# Nanobody variants against an archaeal polyketide cyclase

Target, a polyketide cyclase from Archaea: MPKLERTIDIAASQDKVWQIIDDDDNYPKWNIVVNEVTKLGEGNYFFKTNVGDITSTRIETNAPESLAATQEGSPMTSLGYILKPKGDIIEATIWTEFDDANQETILGIAGEMLLKSLKKYAEHLESGGNPDEFNKK

Starting nanobody (VHH): EVQLVESGGGVVQPGGSLRLSCAASGFTSPNDGVIWYRQAAGIERELIATILLQVYPRYVDSVKGRFTISRDNSENTMYLQMNSLRAEDTGLYYCAREAFRPGRSVYWGQGTLVTVSS

The predicted pose of the binder on its target:
């Protein structure tokens, strides 16, 4: 199964970034892909997204360092985040497994956009910004 | 089957402008990823600009500030506006479209030639 990862530096505390990625119910606030969320059960979420409906099942939670989920209905069949401290900032890695190797280029760009989306929101909160005033686009 | 046709290439002087079009026939989604590539003689195809989810246009440094991706909201036609053209922008320009869904392949056009020459 093809895999890829992308990495970005985020000027926010690890705990703040962790709370963002661990809170699936709030993904529509910041995640550029996710428009609506419905909790189906513990660790099991239904997302209405720009690219179709996705059912997400959390398969790993290692707070505050990493998490992973499977995604039914997504070209990214699994997706995870890894957070590493880097002095007073955090290094965030997104990784994904996907079925179609021909989609590697576009999925890599999507991974970068998901990281930029996370960075933008995390740094907005770190600066004291109001979550209700955030424009994820 | 999606088919893409690029147009708008031609011969232009340095400092000039061109607007490339990428017209799709067949079903497409406004959320498809669109990628512009260029290929100069003897060089591998280079990704130069992308737009994904109708947001977050992305450009390589060599074209940033000079090239702009845009879209016709009433049509599934994508554009690449190229300003301040340089001799090194000469090449064959391709658009590619990729459905951001399981089991979709990337679709390519045949390319349109841009020549920047005095």

The site centered on a helical stretch of the target from N102 to K116, where hydrophobic I106, L107, I109, A110 and M113 lay alongside polar Q103 and charged E112 and K116. Target loops added I32, V33, N50, V51, P75 and D100. In the starting complex, the nanobody's CDR2 lay mainly over the M113 end of the stretch and the loop bearing I32 and V33, CDR1 touched I106, and CDR3 covered the Q103 end.

All structures and binding outcomes were predictions from modeled interfaces, not measurements. Each round mutated the best design so far, called the parent, and was compared with it. Numbering is sequential along each chain and follows no antibody scheme.

## Round 1: G33A

G33A, in CDR1, produced a large predicted gain and became part of the parent. Glycine had made no steady contact with the target, whereas the alanine methyl group packed against target I106. Elsewhere, binder Y56 gained packing and a hydrogen bond with target K116, while binder R58 settled against target E112 and no longer sat near the like charge of K116. Alanine probably filled a small hydrophobic gap, and it may also have steadied the backbone.

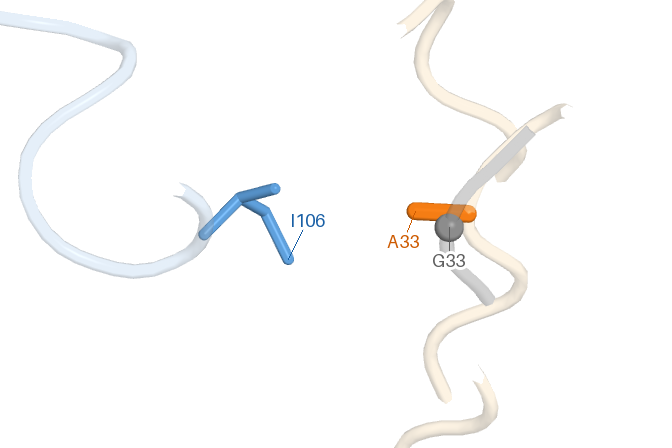
G33A beside target I106, with the old side chain in gray, the new one in orange and the target in blue. The close-ups each come from a single predicted structure, whose polar contacts are dashed; the text counts only contacts that most of the models share.

## Round 2: L53Q

With L53Q in CDR2, predicted binding was far weaker, and the mutation was dropped. Leucine had packed against target V33, N50 and M113. Glutamine hydrogen-bonded to N50 and packed on it, but left both hydrophobic partners. Other contacts also lapsed, including the bond from binder Y56 to target K116. The new polar bond apparently could not repay the loss of nonpolar packing.

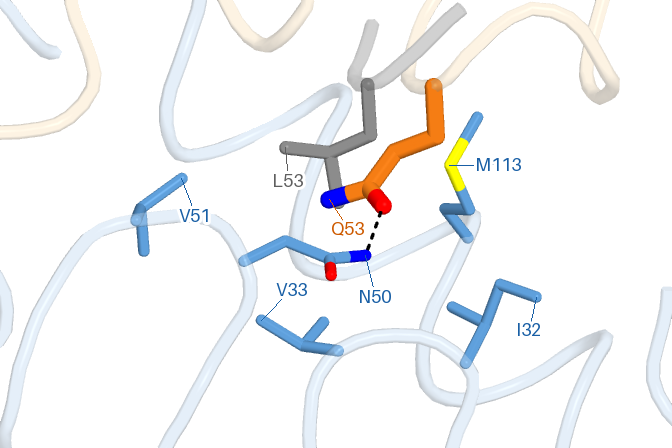
L53Q with target I32, V33, N50, V51 and M113.

## Round 3: R58K

The CDR2 mutation R58K left predicted binding essentially unchanged, and the parent kept arginine. Lysine preserved the salt bridge to target E112 and the contact with I109, giving up only the packing against E112. This suggested that a positive charge on a long side chain mattered more than the particular shape of arginine.

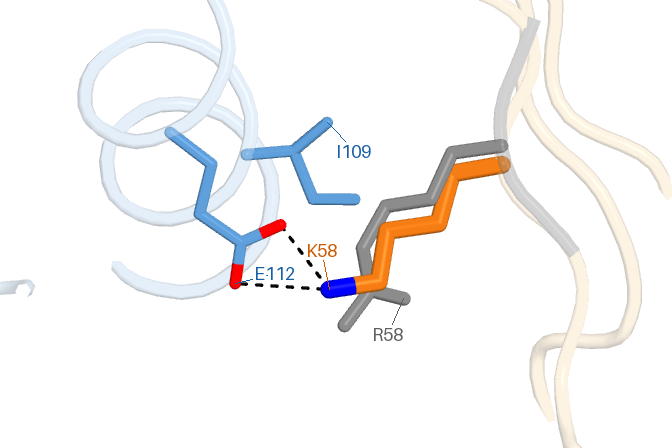
R58K with target I109 and E112.

## Round 4: Y56L

Y56L, also in CDR2, ranked far worse and was not retained. Tyrosine had lain against target I109, M113 and K116 and hydrogen-bonded to K116, but leucine only grazed M113. Binder L47 and V55 picked up some packing, while binder R58 again came close to the positive charge of target K116. Leucine is hydrophobic too, but it seemed to lack the reach, broad ring and hydroxyl group that suited this surface.

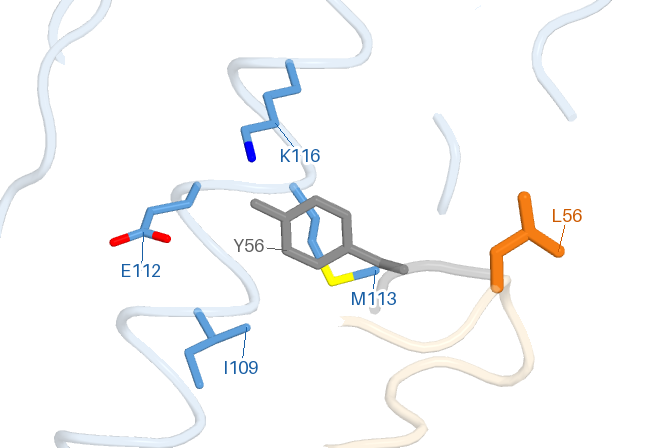
Y56L with target I109, E112, M113 and K116.

## Round 5: T50R

T50R made the nanobody a far poorer predicted binder, so the parent stood. The CDR2 threonine had rested on target I109. The arginine variant could not be placed reliably, which left no new contacts to interpret. A long, charged side chain plausibly fitted badly where a short one had met a hydrophobic surface.

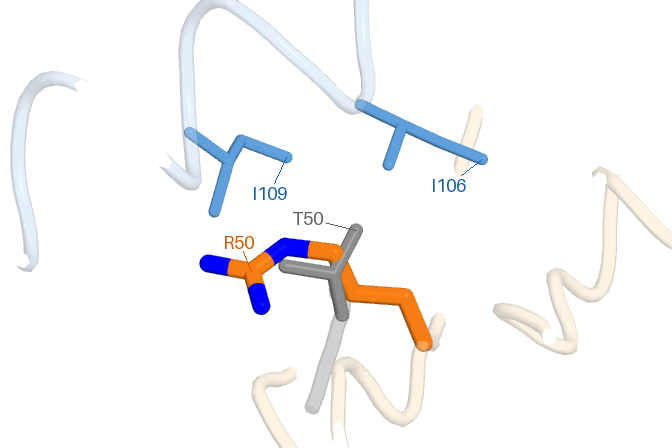
T50R with target I106 and I109.

## Round 6: F100Q

A large predicted loss followed F100Q in CDR3, and phenylalanine stayed. Its ring had packed against target V51, I106, L107 and A110, spanning a nonpolar patch between loop and helix. Modeling gave no dependable arrangement for the glutamine variant. The likely cause, inferred from the parent alone, was that a polar amide could not replace the ring on that patch.

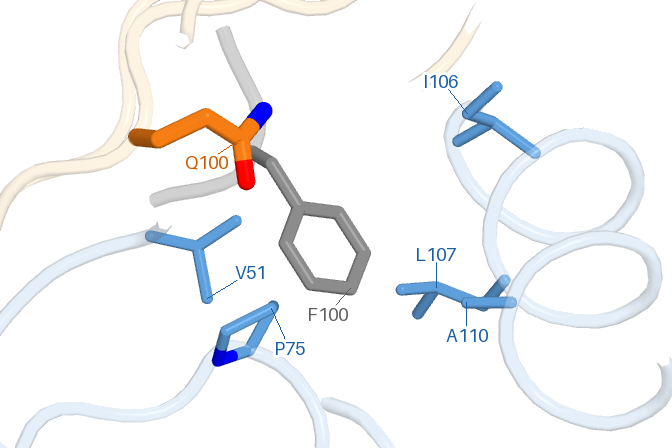
F100Q with target V51, P75, I106, L107 and A110.

## Round 7: E98Q

E98Q, in CDR3, improved predicted binding, making G33A+E98Q the parent. Glutamate had hydrogen-bonded to target Q103. Glutamine bonded instead to the backbone of target N102 and kept the packing on I106. The backbones of binder R101 and G103 also gained hydrogen bonds to target Q103 and D100, respectively, although binder I35 lost touch with I106. Unlike a carboxylate, an amide can donate a hydrogen bond, which may have let CDR3 seat more favorably.

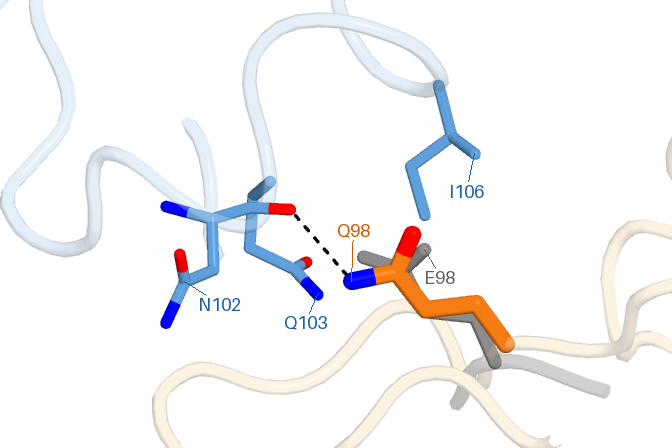
E98Q with target N102, Q103 and I106.

## Round 8: Q98I

At the same position, Q98I ranked far worse than the new parent and was discarded. Glutamine had combined packing on target I106 with a bond to the N102 backbone, which an isoleucine side chain cannot form. That loss or isoleucine's branched shape may have been responsible, but the variant's placement was too uncertain to tell.

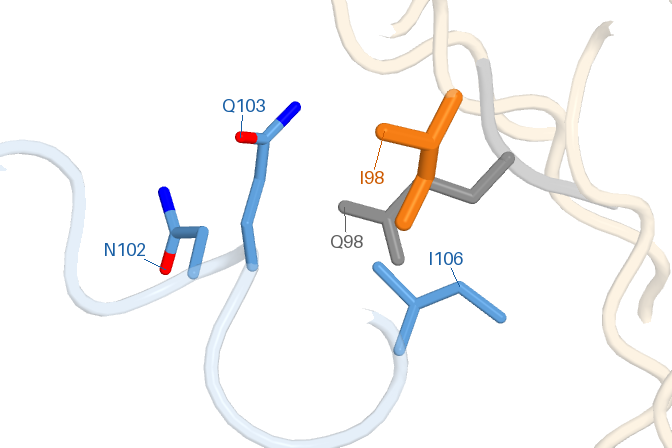
Q98I with target N102, Q103 and I106.

## Round 9: T50L

Predicted binding was reduced by T50L in CDR2, and threonine was kept. Both residues packed against target I109, so the contacts did not explain the difference. Together with T50R, the result suggested limited room at this position, with even a hydrophobic side chain disfavored when it was larger than threonine.

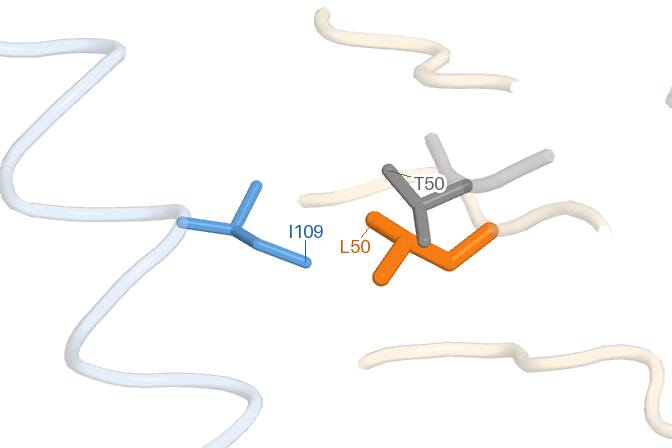
T50L with target I109.

## Round 10: A33P

The CDR1 variant A33P was a far poorer predicted binder and did not replace the parent. Proline touched target I106 just as alanine had, and binder I35 and L52 also gained packing there, so the contacts offered no reason for the loss. Proline restricts the backbone and removes its amide hydrogen, which could have strained the nanobody locally.

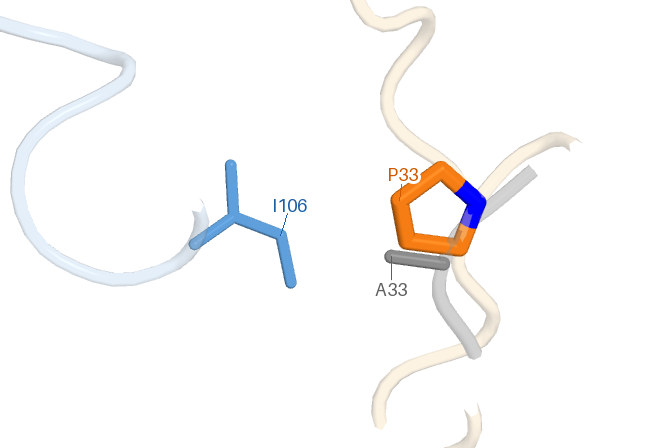
A33P with target I106.

## Round 11: Q98T

Q98T brought a large predicted loss, and glutamine remained in CDR3. Threonine kept the packing on target I106 but hydrogen-bonded to Q103 in place of the N102 backbone. The backbone bonds from binder R101 and G103 disappeared, and added packing by binder I35, L52 and F100 did not compensate. Threonine and isoleucine both branch next to the backbone, and glutamate is charged, so the position appeared to prefer a longer, neutral hydrogen-bond donor.

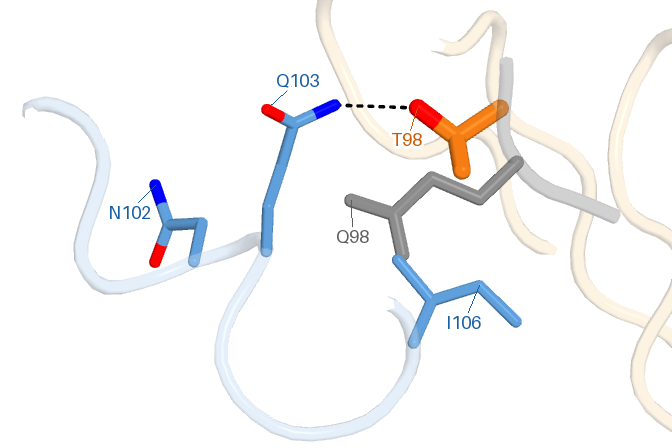
Q98T with target N102, Q103 and I106.

## Round 12: P102Y

P102Y, in CDR3, weakened predicted binding and was set aside. Proline had packed against target P75, whereas the larger tyrosine found no stable partner. The flanking binder residues R101 and G103 lost their backbone bonds to target Q103 and D100, though the backbone of binder F100 gained a bond to Q103. Proline probably helped hold the loop in a shape that matched the target.

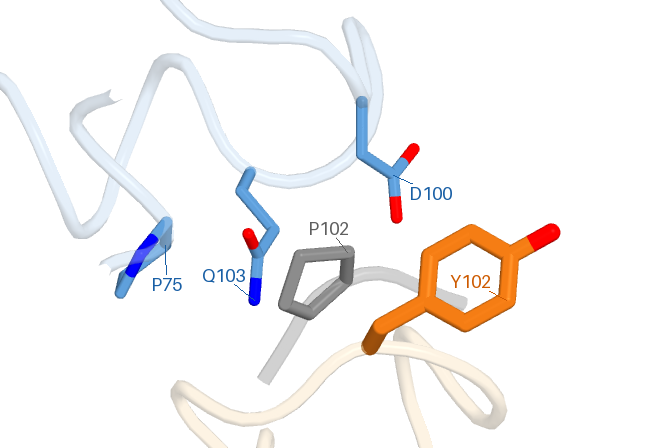
P102Y with target P75, D100 and Q103.

## Round 13: R104N

R104N ranked about level with the parent and was not carried forward. This CDR3 arginine had only brushed target D100 and Q103, and asparagine made similarly faint contact with D100. The result was consistent with a peripheral position where the positive charge contributed little, despite the nearby aspartate.

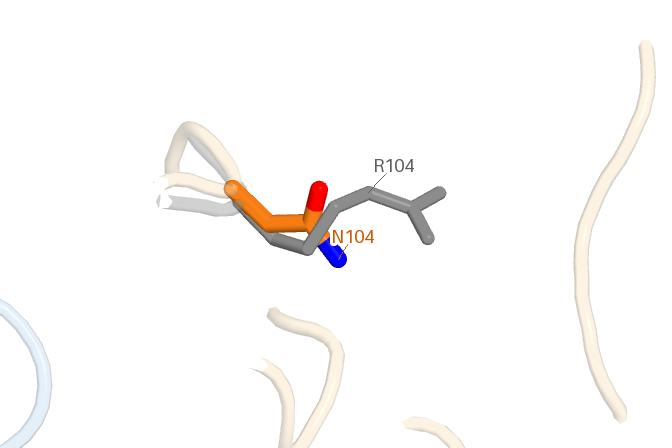
R104N, with no target residue near enough to be drawn.

## Round 14: L52P

Predicted binding was far weaker with L52P in CDR2, so leucine was retained. It had packed against target I109, A110 and M113, and proline no longer reached A110. In CDR1, binder N31 lost its hydrogen bond and packing with target N50, and binder A33 lost contact with target I106, although new packing appeared elsewhere. The short, rigid ring seemed to disturb the neighboring loop as well as covering less of the helix.

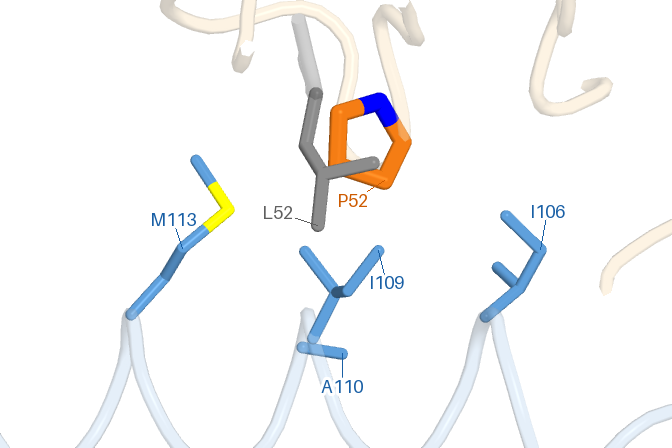
L52P with target I106, I109, A110 and M113.

## Round 15: R104A

R104A, in CDR3, gave a better predicted binder and was adopted. Alanine, like arginine, made only glancing contact with target D100 and Q103, so the contacts did not account for the gain. Since asparagine had made no clear difference, removing the charge was unlikely to be the whole reason. A very small side chain may simply have suited the loop better.

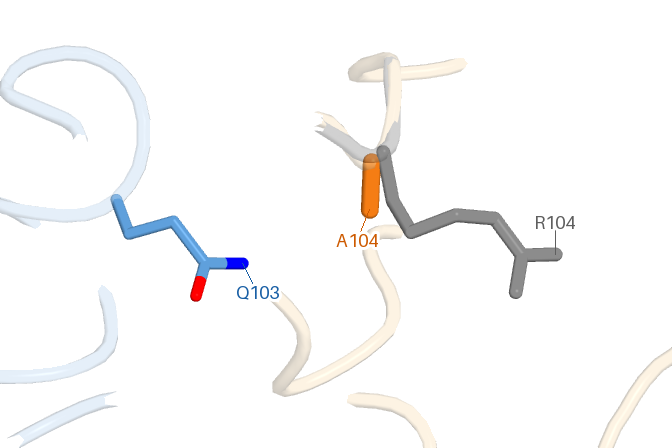
R104A with target Q103.

## Final design: G33A+E98Q+R104A

Sequence of the best-ranked design: EVQLVESGGGVVQPGGSLRLSCAASGFTSPNDAVIWYRQAAGIERELIATILLQVYPRYVDSVKGRFTISRDNSENTMYLQMNSLRAEDTGLYYCARQAFRPGASVYWGQGTLVTVSS

G33A+E98Q+R104A ranked far better than the starting nanobody, and its interface was predicted with confidence.

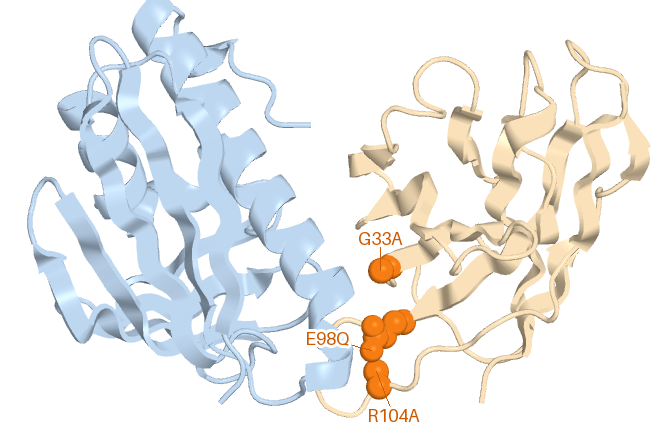
The whole final complex, with the target in pale blue, the binder in pale orange and the side chains of G33A+E98Q+R104A as orange spheres.

## What the predictions favored

The predictions favored close hydrophobic coverage of the target helix and its neighboring loops. Binder L52 covered target I109, A110 and M113, binder L53 linked target V33 and N50 with M113, and aromatic binder F100 lay on target V51, I106 and L107. Compact residues suited the positions beside them, with alanine at binder position 33 against target I106 and threonine at 50 against target I109.

Around this core, the preferred polar groups were specific. Binder Y56 supplied both a ring for packing and a hydrogen bond to target K116, and either arginine or lysine at 58 paired with target E112. In CDR3, glutamine at 98 reached the target N102 backbone and proline at 102 met target P75, while alanine ranked best of the residues tried at the peripheral position 104.

The changes to avoid, by these predictions, were glutamine in place of binder L53 or F100, leucine in place of Y56, larger side chains at 50 or 102, isoleucine or threonine at 98, and proline at 33 or 52.